An antibody aimed at this site had to deal with mixed chemistry. A leucine and several tyrosines lay among glutamates, lysines and an arginine, spread over helices and loops. Covering nonpolar surface is generally favorable, but taking water away from the charges beside it is costly unless they find new partners.

The target was a large polyvalent protein-associated domain-containing protein from Eubacteriales, possibly just one domain of it: MLGRLISDCEYYLGYGYRDPDKLWAHDEKEQIEKIKKIWLSFSELEKPEWLTWEQIIAYEKEMCK

The starting binder was an antibody Fv: VH: EVQLQQSGPELEKPGASVKISCKASGYAFFLLNFNWVKQSNGKSLEWIGNISAKYGDTSYNQKFKGRATLTVDKSSSTAYMQLKSLTSEDSAVYYCARSWAGGPLMDYWGQGTTLTVSS VL: DIQMTQSPASLSASVGETVTITCRASKNIDKRVAWYQQKQGKSPQLLVYNAKNLAEGVPSRFSGSGSGTQFSLKINSLQPEDFGSYYCQHLVSTPPTFGGGTKLEIK

A model of the two together, with the target as the first chain:
């Protein structure tokens, strides 16, 4: 689930030309909130190595202007 | 605001190598692809290749494959293009340009770096 | 590779005139074309993406159109600051090639 949400963000920023309908949530703020909820639900040992909190904040700053 | 600052002019001899830098400022470095474009005679634009800041993977125009090498340094937020085996035909202005991850659109360009190759 | 054939190569026009620059792709590229403006001594700047969408800050006198293989950039009521070169580029595949450019000179 988390992987799909991030792939949607990357498509949105690039080839999708910032069309929110390309996001799972159809809204930038809701997309980021969903990502944060899922990421925070992992214990420290279960956090995905491929996604850091700093990266989530960078997606948020760029998408939720 | 993201800015792309390129290294200064280069003067080289045929057969040499050159390495041009492109420093990105701003918080979004890992979201960027760095594209490199050659402008010859103040007119012709040729895409050289790109590199993903996040993944480090590269794509090259076949015309430059084997001569151009693209790298990134995450710690300095800098992309590099190395061009080897220089000839006078490599004399041009070289631009770095950003695109966002997952897309090819070059929405911001650096100021350019002039390369002169003469014997 | 997809070729972008841009015309005219050069164009002279007076302030206040309307000009049109065209670009033809050798293959169907849908709407995946960008237009750039390069003023003398400066780097290129994005004007239009996805054939018709104006980049942020671009005056409404610029418009893009087309799909498939035929694309146009139109400049209404030409201003002195519009002097320079214009390029199209396809964004479909590697390499994303540019058109040959159009030099717009103020008469």
């Amino acid at each position: 689930m988390l992987g799909r949400l991030i792939s949607d963000c990357e498509y949105y920023l690039g080839y999708g030309y910032r069309d929110p309908d390309k996001l799972w949530a159809h809204d930038e703020k809701e997309q980021i909130e969903k990502i944060k909820k899922i990421w925070l639900s992992f214990s420290e040992l279960e956090k995905p190595e491929w996604l850091t909190w700093e990266q989530i904040i960078a997606y948020e700053k760029e998408m939720c202007k | 605001e993201v800015q792309l600052q390129q290294s200064g002019p280069e003067l080289e001899k045929p057969g040499a190598s050159v390495k041009i830098s492109c420093k990105a400022s701003g918080y979004a470095f890992f979201l960027l692809n760095f594209n490199w474009v050659k402008q010859s005679n103040g007119k012709s634009l040729e895409w050289i290749g790109n590199i993903s800041a996040k993944y480090g993977d590269t794509s090259y125009n076949q015309k430059f494959k084997g001569r151009a090498t693209l790298t990134v340094d995450k710690s300095s937020s800098t992309a590099y293009m190395q061009l080897k085996s220089l000839t006078s035909e490599d004399s041009a202005v070289y631009y770095c340009a950003r695109s966002w991850a997952g897309g090819p659109l070059m929405d911001y360009w650096g100021q350019g770096t002039t390369l002169t190759v003469s014997s | 590779d997809i070729q972008m054939t841009q015309s005219p190569a050069s164009l002279s026009a007076s302030v206040g005139e309307t000009v049109t620059i065209t670009c033809r792709a050798s293959k169907n590229i849908d709407k995946r074309v960008a237009w750039y403006q390069q003023k003398q001594g400066k780097s290129p700047q994005l004007l239009v993406y996805n054939a018709k969408n104006l980049a942020e800050g671009v005056p409404s006198r610029f418009s893009g159109s087309g799909s498939g293989t035929q694309f146009s950039l139109k400049i209404n009521s030409l201003q002195p600051e519009d002097f320079g070169s214009y390029y199209c580029q396809h964004l479909v595949s590697t390499p994303p090639t540019f058109g040959g450019g159009t030099k717009l000179e103020i008469k």

Every structure and every effect on binding described here was predicted by computation, not measured. H: and L: mark the antibody's heavy and light chains, each numbered sequentially, and residues without a prefix belong to the target. Each mutant was built on, and compared with, the best design so far, called the reference.

## H:Tyr55→Phe and H:Leu105→Asn

Combining H:Tyr55→Phe in CDR-H2 with H:Leu105→Asn in CDR-H3 lowered predicted affinity. One substitution removed a hydroxyl, and the other turned a hydrocarbon side chain into a polar amide. Neither the start nor the mutant could be placed reliably on the target, so contacts offered no explanation. The start remained the reference.

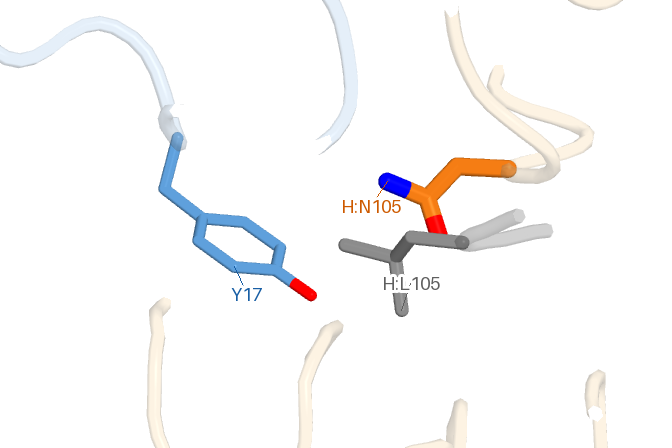
H:Leu105→Asn is shown near Tyr17, with the old side chain in gray, the new one in orange and the target in blue. Only one of the repeated predictions is pictured each time, with dashes for its possible hydrogen bonds; the text counts only contacts that most of the models share.

## H:Gly103→Leu

The CDR-H3 mutant H:Gly103→Leu scored about level with the reference and was not kept. A flexible position acquired a bulky side chain, but the binding mode stayed uncertain.

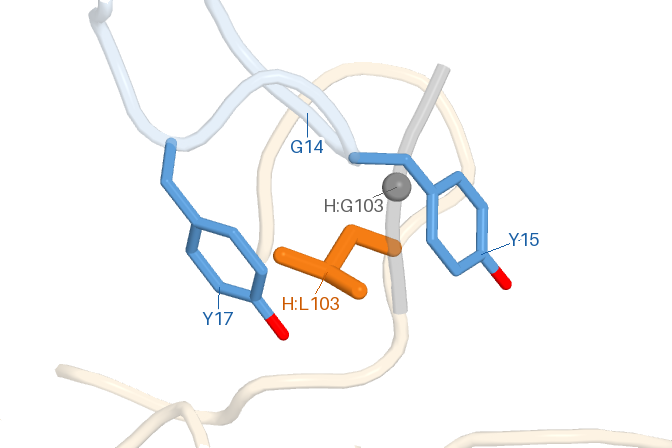
H:Gly103→Leu is shown with target Gly14, Tyr15 and Tyr17.

## H:Trp100→Leu and H:Ala101→Phe

With H:Trp100→Leu and H:Ala101→Phe, both in CDR-H3, predicted affinity was higher, and this mutant became the reference. A credible binding mode now emerged. H:Leu100 rested against Leu13 and Glu62, while H:Phe101 lay against Glu10, Leu13 and Tyr59.

Moving the aromatic bulk one position along the loop probably gave a better fit to the nonpolar surface of the helices. The substitutions came together, so neither could be credited alone.

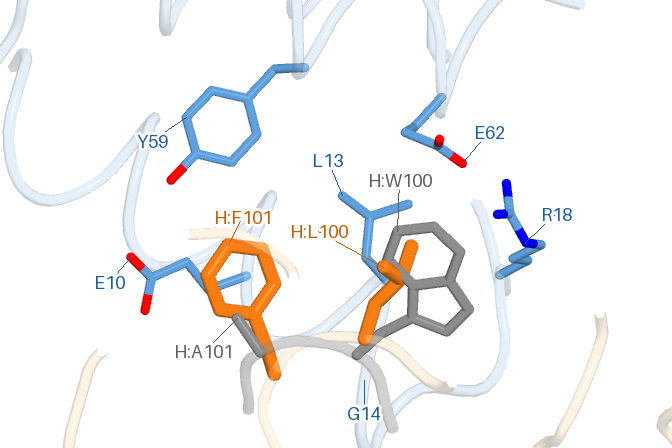
H:Trp100→Leu and H:Ala101→Phe are shown with target residues including Glu10, Leu13, Tyr59 and Glu62.

## L:Asn53→Lys

L:Asn53→Lys in CDR-L2 was predicted to be harmless but no real help, and it was set aside. The asparagine had made no consistent target contact, whereas the lysine hydrogen-bonded to the backbone of Arg18. That bond may only have repaid the cost of desolvating and ordering a long, charged side chain.

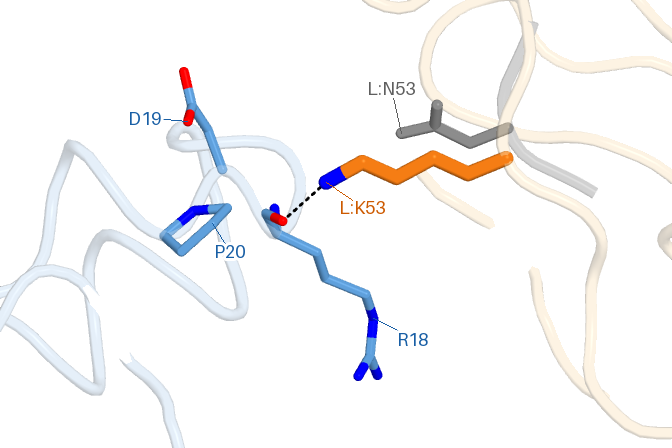
L:Asn53→Lys is shown with target Arg18, Asp19 and Pro20.

## H:Gly103→Ala

H:Gly103→Ala in CDR-H3 scored above the reference and replaced it. Glycine had only grazed Gly14 and Tyr15, but alanine nestled against both and against Tyr17. A salt bridge between H:Asp107 and Arg18 was lost.

The methyl group plausibly filled a gap beside the target loop while limiting the flexibility of CDR-H3. Leucine had made no difference here, but it was tried before positions H:100 and H:101 changed, so the two were not a clean comparison of size.

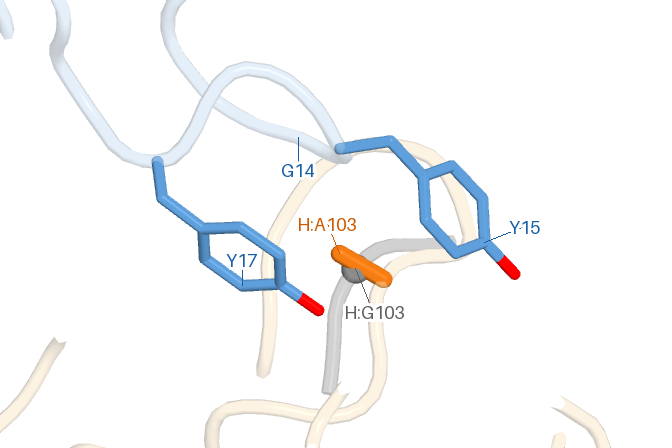
H:Gly103→Ala is shown with target Gly14, Tyr15 and Tyr17.

## H:Lys54→Arg

The CDR-H2 substitution H:Lys54→Arg was predicted to be helpful and was carried forward. Both side chains formed a salt bridge with Glu10, although arginine's flat guanidinium group may have met the carboxylate with better geometry. Elsewhere, L:Tyr49 and L:Asn50 settled against Tyr17, so a small shift of the whole interface could also have contributed.

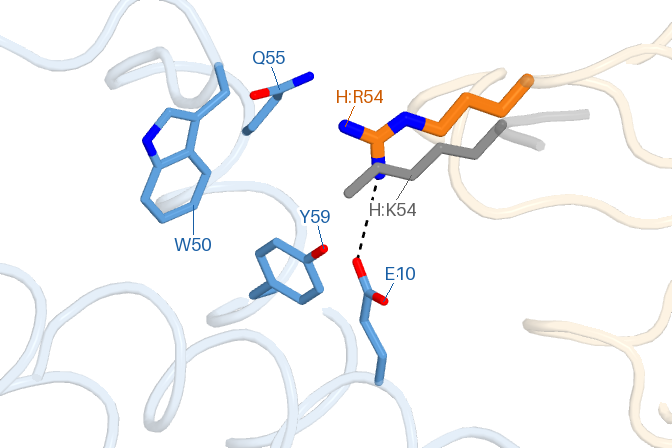
H:Lys54→Arg is shown with target Glu10, Trp50, Gln55 and Tyr59.

## H:Pro104→Thr

After H:Pro104→Thr in CDR-H3, predicted affinity was far lower, and the reference stood. Proline had sat against Tyr15, while threonine lost that contact and merely brushed Tyr17. A proline ring pairs well with an aromatic face and also restricts the backbone, and threonine probably supplied neither benefit.

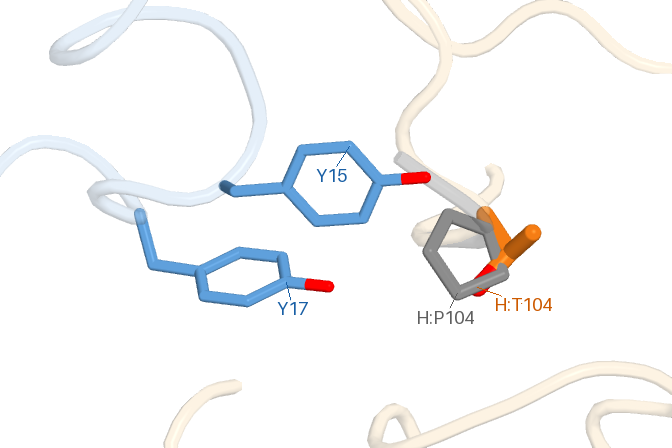
H:Pro104→Thr is shown with target Tyr15 and Tyr17.

## H:Pro104→Leu

At the same position, H:Pro104→Leu scored far below the reference and was dropped. Leucine gave up the Tyr15 contact for a glancing one with Tyr17, and the neighboring H:Ala103 also came away from Tyr15. A new hydrogen bond from L:Arg32 to the Tyr15 backbone did not make up the difference. Hydrophobicity alone was apparently no substitute for proline's shape.

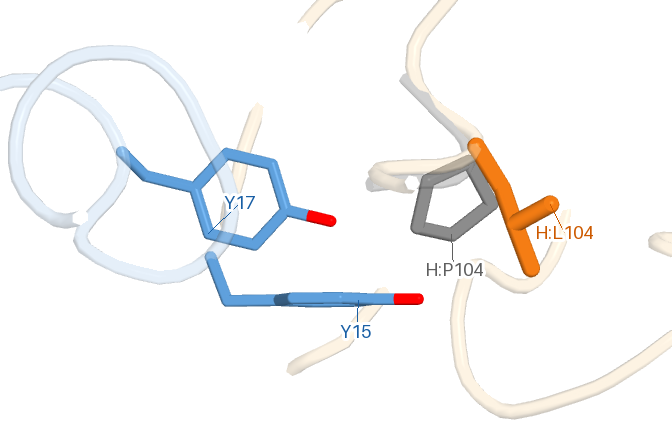
H:Pro104→Leu is shown with target Tyr15 and Tyr17.

## L:Tyr49→Leu and L:Val92→Tyr

Together, L:Tyr49→Leu in the framework and L:Val92→Tyr in CDR-L3 were predicted to be harmful, and neither was kept. Leucine still met Tyr17, as the old tyrosine had. L:Val92 had skimmed Tyr15, but its replacement found no lasting contact. Losing an aromatic partner for Tyr17 was one possible cause, though the two effects could not be separated.

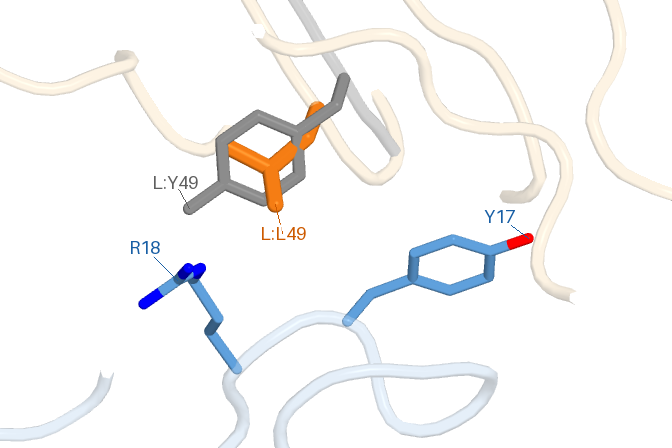
L:Tyr49→Leu is shown with target Tyr17 and Arg18.

## H:Leu100→Ala and H:Leu105→Asp

The CDR-H3 mutant carrying H:Leu100→Ala and H:Leu105→Asp scored far below the reference and was discarded. H:Leu100 had covered Leu13 and H:Leu105 had covered Tyr17, and without them the antibody no longer had a well-defined placement.

Alanine was probably too short to reach its partner, while aspartate would have put a charge against an aromatic ring. Either or both could have been responsible.

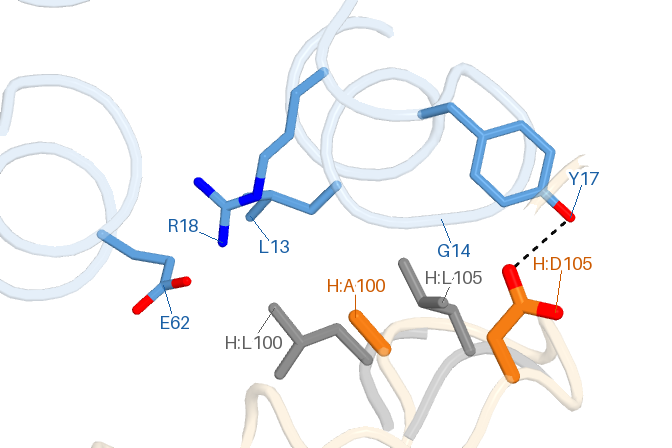
H:Leu100→Ala and H:Leu105→Asp are shown with target Leu13, Gly14, Tyr17, Arg18 and Glu62.

## L:Tyr49→Met

On its own, the framework substitution L:Tyr49→Met lowered predicted affinity, so tyrosine stayed. The ring had leaned on Tyr17, whereas methionine lay along Arg18. Together with the earlier leucine mutant, this suggested that Tyr17 was better served by an aromatic ring here than by an aliphatic chain.

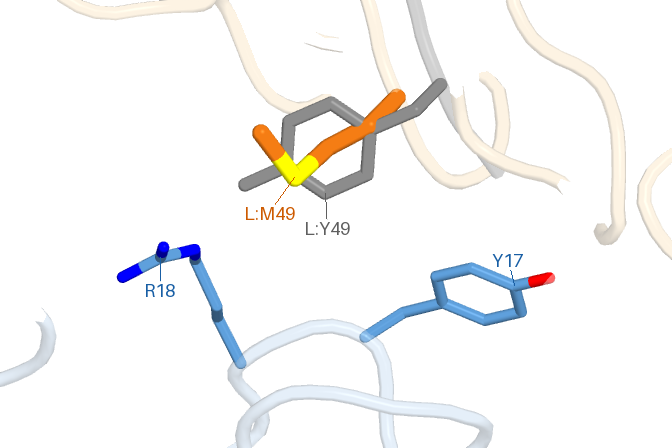
L:Tyr49→Met is shown with target Tyr17 and Arg18.

## H:Tyr27→Phe and H:Phe30→Leu

In CDR-H1, H:Tyr27→Phe with H:Phe30→Leu left predicted affinity about the same, and the reference was unchanged. H:Tyr27 had lightly touched Glu62, and H:Phe30 had rested on Gln55, Ala58 and Tyr59. Neither new residue held a steady contact. H:Leu31 also traded Glu62 for Ala58, and the salt bridge from H:Arg54 to Glu10 disappeared. The contacts did not explain why these losses were tolerated.

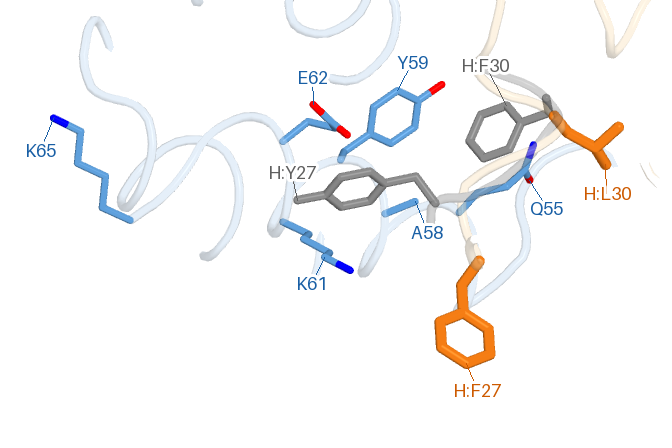
H:Tyr27→Phe and H:Phe30→Leu are shown with target residues including Gln55, Ala58, Tyr59 and Glu62.

## H:Leu31→Met

H:Leu31→Met in CDR-H1 raised predicted affinity and gave a new reference. Leucine had contacted Tyr59 and Glu62, and methionine kept both while reaching Leu13 and Ala58 as well. Its longer, unbranched side chain probably followed the helical surface more closely, extending the nonpolar cover provided by H:Leu100 and H:Phe101.

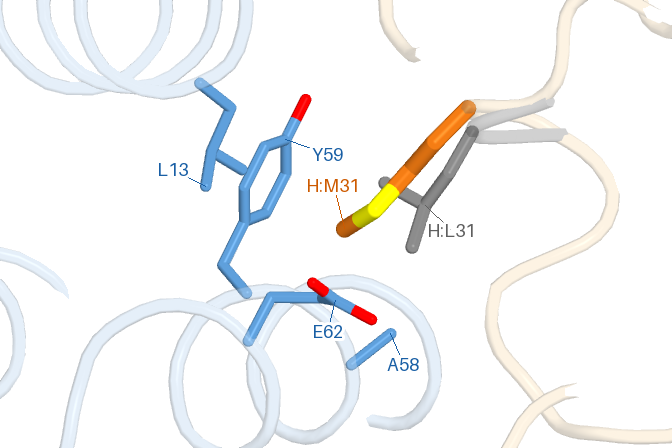
H:Leu31→Met is shown with target Leu13, Ala58, Tyr59 and Glu62.

## H:Tyr27→Phe and L:Ser93→Asn

Pairing H:Tyr27→Phe in CDR-H1 with L:Ser93→Asn in CDR-L3 was predicted to be helpful, and both were carried forward. In the preceding reference, H:Tyr27 had lain against Ala58 and Lys61, yet phenylalanine made no persistent contact. L:Asn93 just reached Tyr15, where serine had had no regular partner. These contacts did not account for the gain, and neither substitution was tested alone.

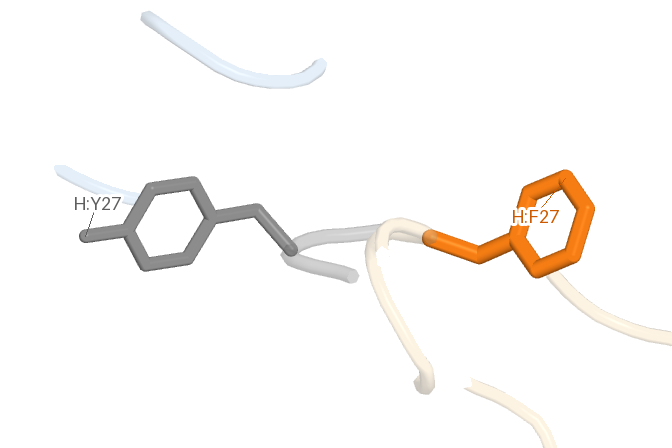
H:Tyr27→Phe is shown with the old binder laid onto the new pose and no target residue close enough to draw.

## H:Asp57→Gly and H:Pro104→Leu

With H:Asp57→Gly in CDR-H2 and H:Pro104→Leu in CDR-H3, predicted affinity was far lower, and the mutant was rejected. Position H:57 had no stable target contact before or after. Leucine kept only a trace of proline's contact with Tyr15, and H:Ala103 again lost its hold on that tyrosine. The resemblance to the single mutant made loss of the proline the likely cause.

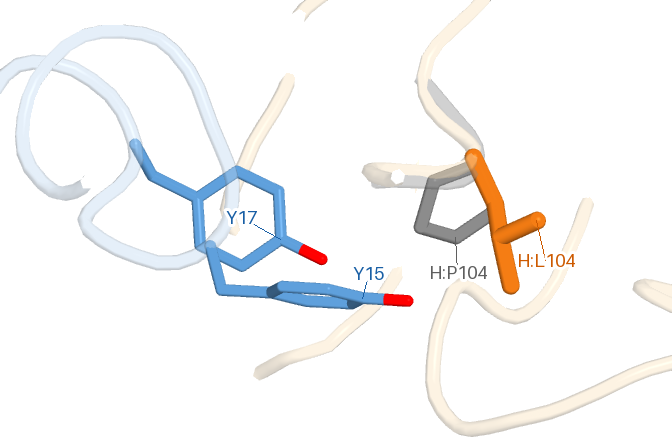
H:Pro104→Leu is shown beside target Tyr15 and Tyr17.

## H:Pro104→Leu and L:Pro96→Val

H:Pro104→Leu in CDR-H3 plus L:Pro96→Val in CDR-L3 was predicted to be very harmful, leaving the reference in place. Neither residue at L:96 engaged the target consistently. H:Leu104 made a backbone hydrogen bond to Tyr17 and H:Leu100 gained contact with Glu62, but positions H:103 and H:104 both lost Tyr15, and H:Met31 lost Leu13.

Every replacement of H:Pro104 had thus weakened or removed its contact with Tyr15, consistent with the proline holding the loop in a shape that fitted there.

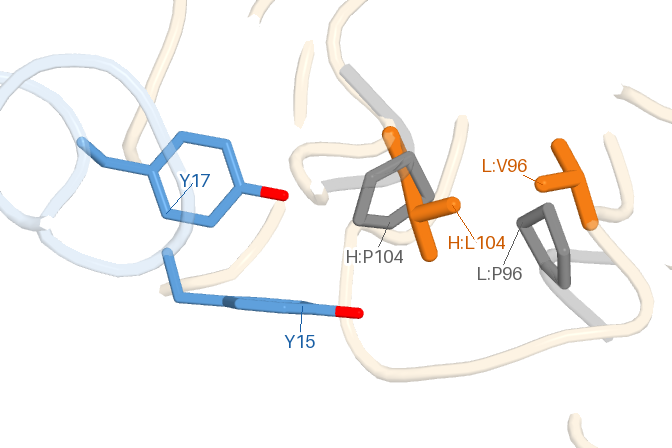
H:Pro104→Leu and L:Pro96→Val are shown with target Tyr15 and Tyr17.

## What the predictions favored

The best design carried H:Tyr27→Phe, H:Leu31→Met, H:Lys54→Arg, H:Trp100→Leu, H:Ala101→Phe, H:Gly103→Ala and L:Ser93→Asn. Its predicted affinity was far higher than that of the start, and its interface was modelled with confidence.

Its sequence was: VH: EVQLQQSGPELEKPGASVKISCKASGFAFFMLNFNWVKQSNGKSLEWIGNISARYGDTSYNQKFKGRATLTVDKSSSTAYMQLKSLTSEDSAVYYCARSLFGAPLMDYWGQGTTLTVSS VL: DIQMTQSPASLSASVGETVTITCRASKNIDKRVAWYQQKQGKSPQLLVYNAKNLAEGVPSRFSGSGSGTQFSLKINSLQPEDFGSYYCQHLVNTPPTFGGGTKLEIK

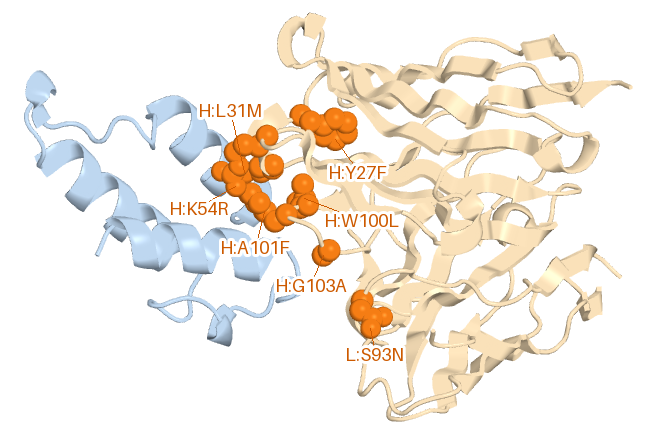
The whole final complex is shown with the target in pale blue, the binder in pale orange and the side chains that differ from the start as orange spheres.

On the helical patch around Leu13, Ala58 and Tyr59, the predictions favored well-fitted nonpolar side chains: leucine at H:100 together with phenylalanine at H:101, and a flexible methionine at H:31. H:Phe30 also lay there, although a mutant replacing it was tolerated.

At the loop bearing Tyr15 and Tyr17, they favored a small alanine at H:103 and, most clearly, proline at H:104, next to a backbone hydrogen bond from H:Gly102 to Tyr15. Tyr17 was surrounded by H:Leu105, L:Arg32, L:Asn50, L:Leu91 and the aromatic L:Tyr49.

Around these patches, opposite charges were paired. H:Arg54, preferred over lysine, met Glu10, and L:Glu56 met Lys65. H:Arg98 bridged to Glu62, though it also sat near the like charge of Arg18.

The predictions argued against replacing H:Pro104, making L:49 aliphatic, or trading the CDR-H3 leucines for small or polar residues, although that last change was only tested in double mutants. They also gave no reason to sacrifice close packing against the target's tyrosines for an extra hydrogen bond.